The target is the ISPsy14 transposase from Escherichia, possibly a single domain of it.

Target sequence: MKKVRVHADYHVEIDKHYYSVPCSLLGQQLEAWISGELVRLFNQGQEVAVHPRKRTYGYSTRNEHMPEAHRQHATWTPERLLEWAGHIGSETHSYVLHILNSRPHPEQSYCFCLGLLNLHKKYSKARLNAACARALKTKVWRLSGIKSILEKGLDKQPVQDPKPDLLSTMEHENVRGSEYYH

Starting minibinder sequence: SPFSDAAYAALDEMYDLFLEAMRRGDIGELEAQLERVMRQKDFSPADLKRIDGFKRYLMGMARAAQNQ

All structures and binding effects here come from computation, not from experiment.

The first candidate mutates the binder's phenylalanine 54 to tyrosine in helix 3, where the ring rests against the target's Trp76, Trp84 and Leu114. It is predicted to bind far worse than the starting design and is dropped. No reliable bound structure emerges, but a hydroxyl probably suits this greasy patch poorly.

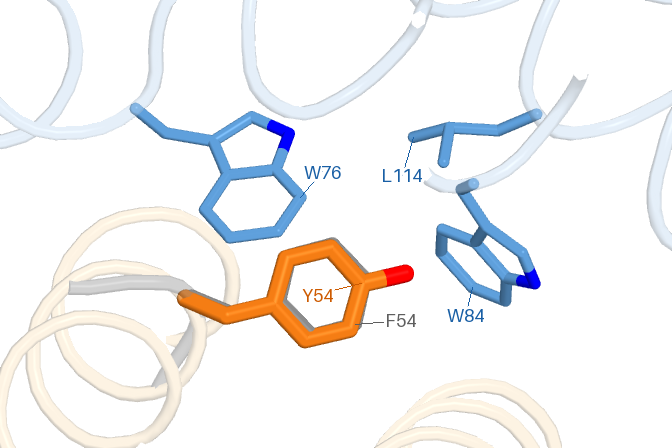
Phenylalanine 54 to tyrosine, with the old side chain in gray, the new one in orange and the target's Trp76, Trp84 and Leu114 in blue. Only one of the repeated predictions is pictured each time, with dashes for its possible hydrogen bonds; the text follows the consensus of the predictions, so the two can differ.

Further along helix 3, alanine 65 to glycine changes a residue with no steady target contact. Predicted binding is essentially unchanged, and alanine stays. The glycine grazes the target's Ser24, and the binder's Asp16 gains a hydrogen bond to target Asn118, with no apparent net benefit.

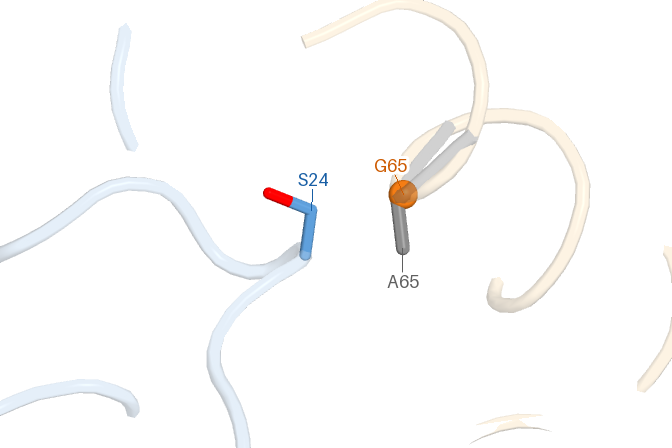
Alanine 65 to glycine, beside the target's Ser24.

Phenylalanine 18 to glutamate, in helix 1, also replaces a binder residue without lasting target contact. By the model, this candidate is much less likely to bind, so it is set aside. It cannot be placed with confidence, and the contacts do not explain why. The ring may support the binder's own fold.

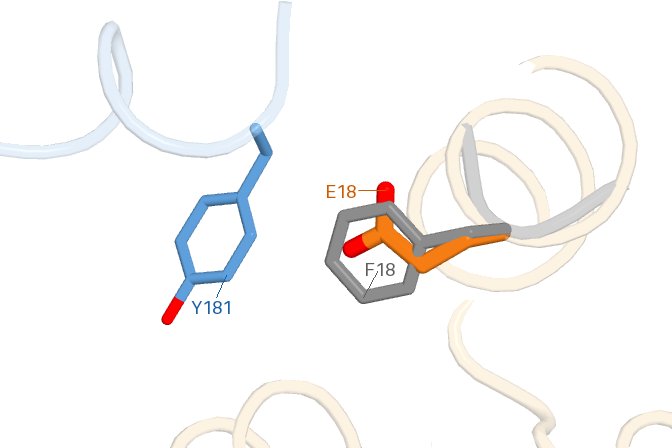
Phenylalanine 18 to glutamate, with the target's Tyr181.

Next door, leucine 19 to arginine alters a side chain that only brushes the target's Asn118. Predicted binding is sharply reduced, and leucine remains. The model finds no dependable binding arrangement. So light a contact hardly accounts for this, though a long, charged side chain may fit badly in a hydrophobic one's place.

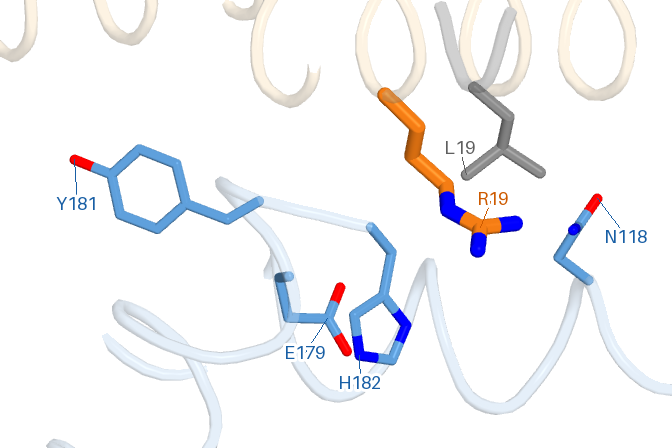
Leucine 19 to arginine, among the target's Asn118, Glu179, Tyr181 and His182.

At the binder's N-terminus, serine 1 to asparagine changes a loop residue that just reaches the target's Glu83. The mutation is predicted to be very harmful and is discarded. The complex becomes uncertain, for reasons the contacts do not reveal.

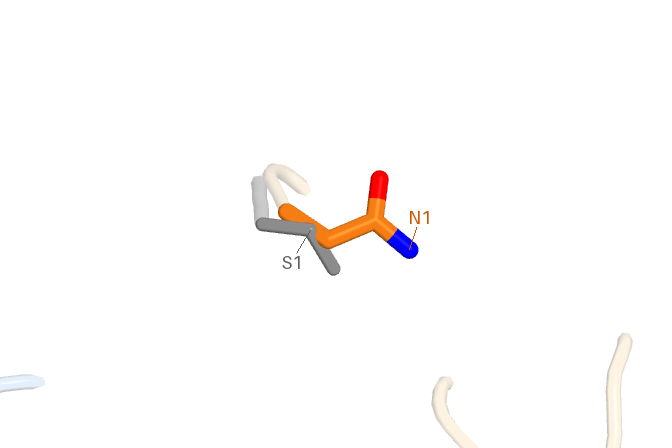
Serine 1 to asparagine, with no target residue near enough to draw.

Phenylalanine 18 to tyrosine returns to the helix 1 ring that has no steady partner on the target. This candidate is predicted to bind better and becomes the best design so far. Tyr18 also makes no steady target contact, but the binder's Tyr57 now packs against target Leu114. The benefit may be indirect: unlike glutamate, tyrosine keeps the ring, and it could subtly adjust how the helices sit.

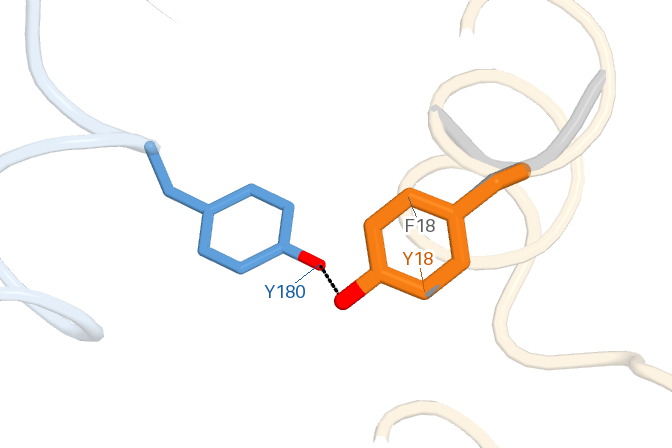
Phenylalanine 18 to tyrosine, with the target's Tyr180.

Glycine 53 to glutamate adds a side chain where helix 3 skims the target's Thr75 and Trp76. Compared with the best design so far, predicted binding is greatly reduced, so glycine stays. The glutamate packs against target Thr75 and forms a salt bridge with target Arg80. That pairing looks attractive, but the added bulk probably hinders the helix's close approach.

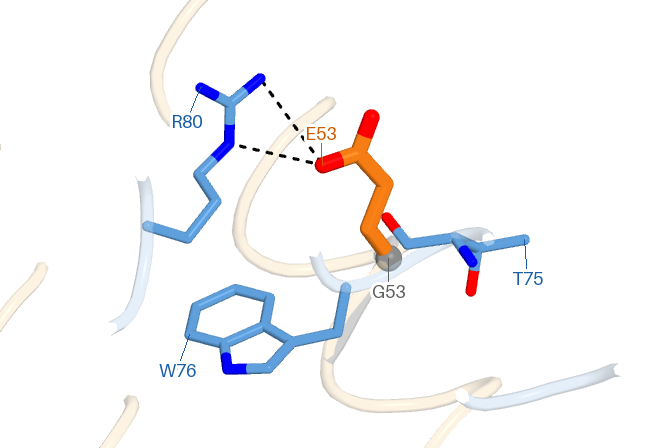
Glycine 53 to glutamate, near the target's Thr75, Trp76 and Arg80.

Arginine 50 to methionine replaces a helix 3 residue that lies against the target's Arg80, positive charge beside positive charge. The mutation is predicted to be helpful and is carried forward with Tyr18. Methionine packs against the target's Trp76 and Arg80, and the binder shifts. Its Tyr57 gains contact with target His73, while its Phe3 loses packing with target Trp76 and its Tyr8 loses a hydrogen bond to the backbone of target Glu83. Trading charge repulsion for nonpolar packing likely outweighs those losses.

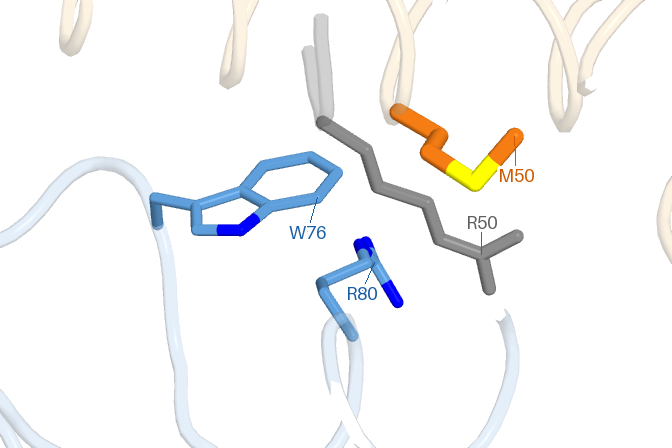
Arginine 50 to methionine, beside the target's Trp76 and Arg80.

In helix 1, tyrosine 15 to serine changes a residue lying against the target's Leu114 and Asn118. The candidate is predicted to bind much worse and is not kept. Serine still touches that leucine and hydrogen bonds to the asparagine. The binder moves, bringing its Tyr18 onto target Cys111 and Leu114, but its Tyr8 and Asp16 lose their packing against target Glu83 and Lys121, respectively. The large ring probably fills space that serine cannot.

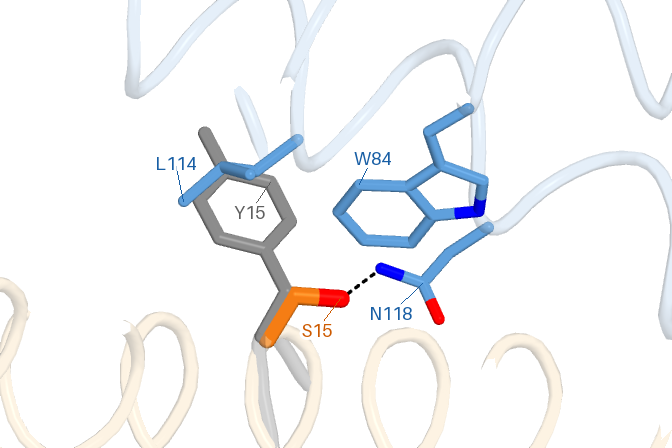
Tyrosine 15 to serine, with the target's Trp84, Leu114 and Asn118.

Methionine 50 to tryptophan enlarges the binder side chain that meets the target's Trp76 and Arg80. The model makes this candidate less likely to bind, and methionine is retained. Tryptophan keeps both partners and reaches target Trp84, but the binder's Tyr8 loses its packing against target Glu83. The rigid ring may disturb a fit that flexible methionine accommodates.

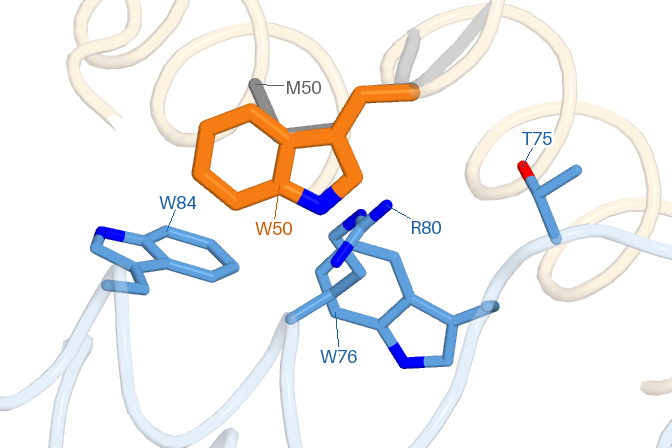
Methionine 50 to tryptophan, among the target's Thr75, Trp76, Arg80 and Trp84.

Phenylalanine 3 to histidine alters a binder loop residue that by now only grazes the target's Arg80 and Glu83. Predicted binding is improved, and His3 joins Tyr18 and Met50 in the best design so far. The histidine hydrogen bonds to target Arg80, suggesting that a polar ring suits this charged spot better than a loosely held hydrophobic one.

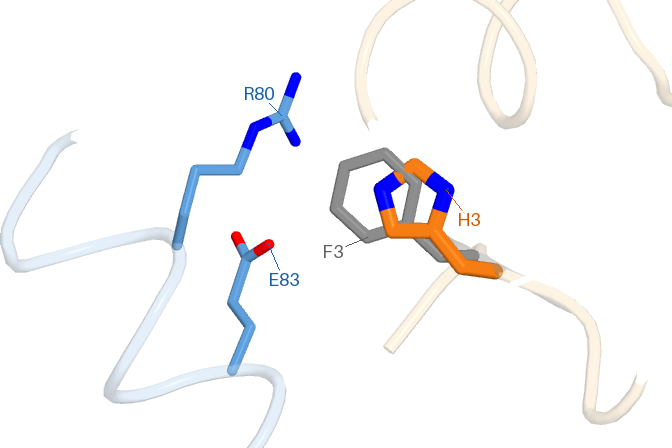
Phenylalanine 3 to histidine, near the target's Arg80 and Glu83.

Phenylalanine 54 to valine puts a small, branched side chain where the binder meets the target's Trp76, Trp84 and Leu114. This is predicted to be highly harmful, and the mutation is dropped. No trustworthy complex results. Valine is probably too short to fill the site, and it is also less comfortable in a helix.

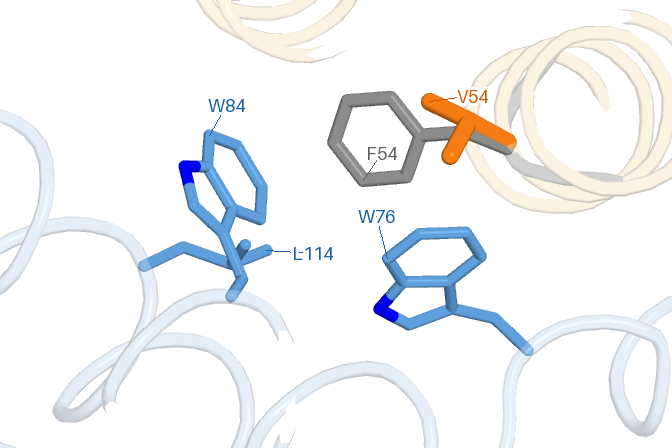
Phenylalanine 54 to valine, with the target's Trp76, Trp84 and Leu114.

Early in helix 1, aspartate 5 to serine changes a residue that hydrogen bonds to the target's His87. The candidate is predicted to bind worse, so aspartate stays. Serine makes only glancing contact with the histidine, and the lost hydrogen bond is the likely cost.

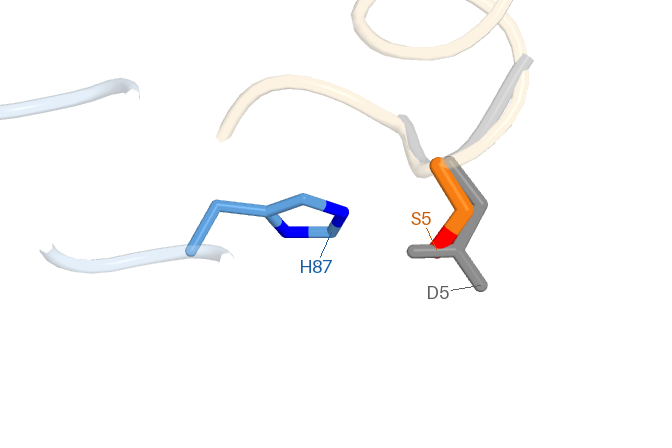
Aspartate 5 to serine, beside the target's His87.

Phenylalanine 54 to methionine offers a flexible chain in place of the ring that contacts the target's Trp76, Trp84 and Leu114. Predicted binding is strongly reduced, and phenylalanine remains. Methionine holds both tryptophans but loses the leucine. As the binder shifts, its His3 loses the hydrogen bond to target Arg80, and its Lys49 comes near that same positive charge. Hydrophobicity alone seems insufficient without the ring's shape.

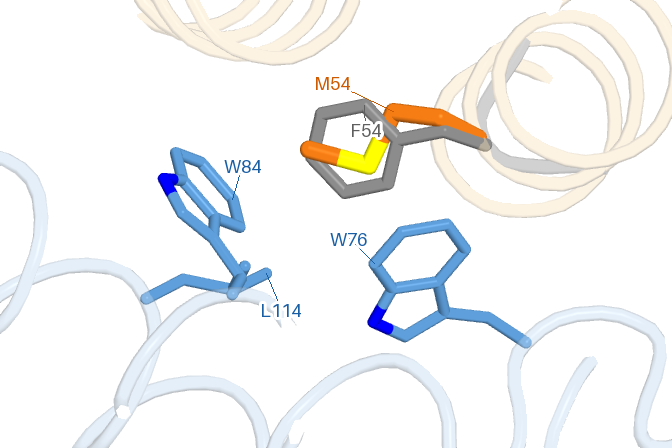
Phenylalanine 54 to methionine, with the target's Trp76, Trp84 and Leu114.

Glycine 53 to tyrosine changes a binder residue whose backbone now hydrogen bonds to the target's Thr75. By the model, the result is far less likely to bind, and it is set aside. Tyrosine packs against target Arg80, the binder moves and the backbone bond is gone. As with glutamate, there appears to be too little room for the side chain.

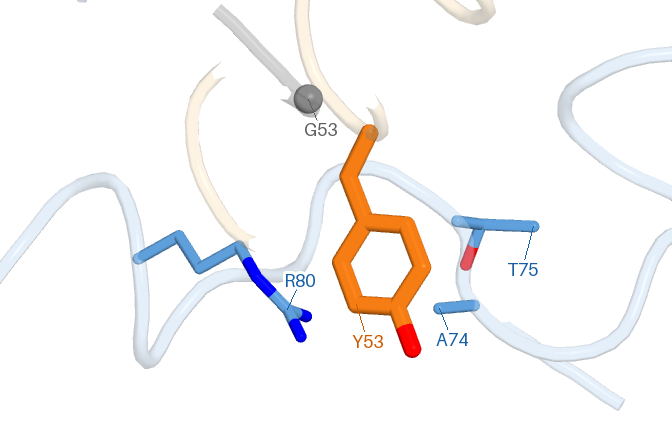
Glycine 53 to tyrosine, near the target's Ala74, Thr75 and Arg80.

Tyrosine 8 to arginine swaps out a helix 1 ring nestled against the target's Glu83, Trp84 and His87. This candidate is predicted to bind far worse and is discarded. Its position on the target is uncertain. Although arginine could in principle pair with the glutamate, it probably cannot replace the aromatic packing.

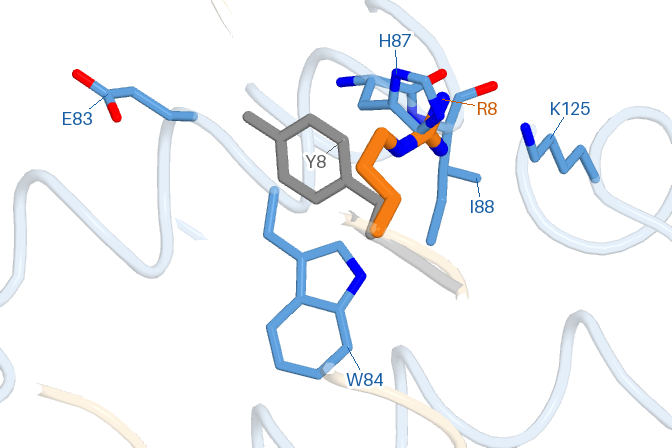
Tyrosine 8 to arginine, among the target's Glu83, Trp84, His87, Ile88 and Lys125.

Phenylalanine 54 to tryptophan enlarges the binder ring that sits against the target's Trp76, Trp84 and Leu114. The mutation is predicted to be severely harmful and is not adopted. The model settles on no convincing complex. Together with tyrosine, valine and methionine, this suggests a site closely matched to phenylalanine in size, shape and polarity.

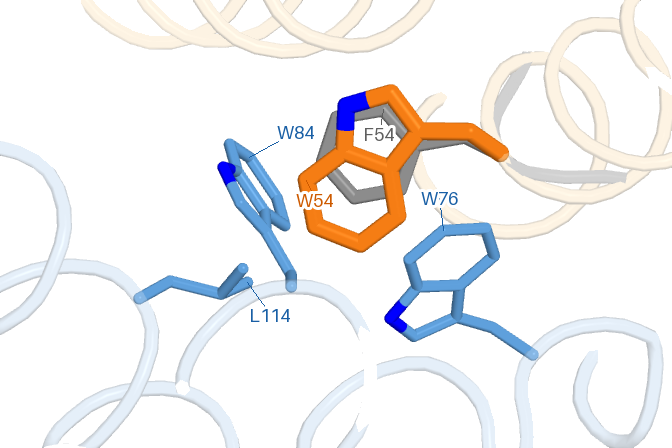
Phenylalanine 54 to tryptophan, with the target's Trp76, Trp84 and Leu114.

The best design overall combines phenylalanine 3 to histidine, phenylalanine 18 to tyrosine and arginine 50 to methionine. It is predicted to bind far better than the start, with a confidently modelled interface.

Final sequence: SPHSDAAYAALDEMYDLYLEAMRRGDIGELEAQLERVMRQKDFSPADLKMIDGFKRYLMGMARAAQNQ

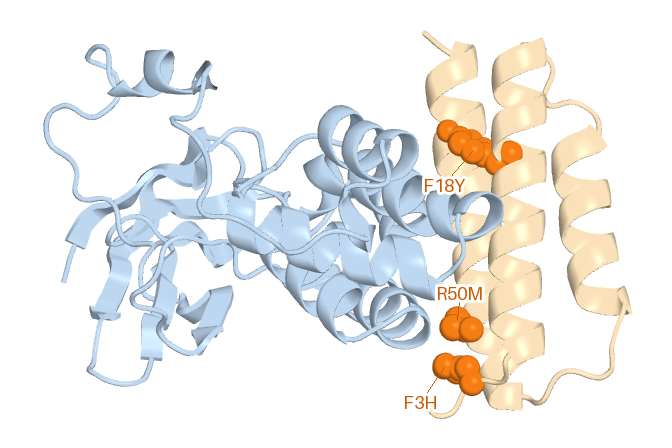
The whole final complex, with the target in pale blue, the binder in pale orange and the side chains that differ from the start as orange spheres.

The predictions favor a binder that covers the target's Trp76, Trp84 and Leu114 with closely fitting nonpolar and aromatic side chains. The binder's Phe54 is central, supported by its Tyr8, Leu11, Tyr15 and Tyr57. Beside the target's Arg80, they favor a neutral, flexible methionine at binder position 50, with glycine at 53 letting the backbone approach target Thr75. Polar contacts surround this core: binder His3, Asp5 and Asp12 hydrogen bond to target Arg80, His87 and His120, respectively, and binder Asp16 forms a salt bridge with target Lys121.

On the binder, the predictions argue against positive charge near the target's Arg80, bulk at position 53, tryptophan at 50, replacing Phe54 or Asp5, and giving up the rings at 8 and 15. Positions with little direct contact also call for care: the model prefers tyrosine at 18, and strongly disfavors glutamate there, arginine at 19 and asparagine at 1.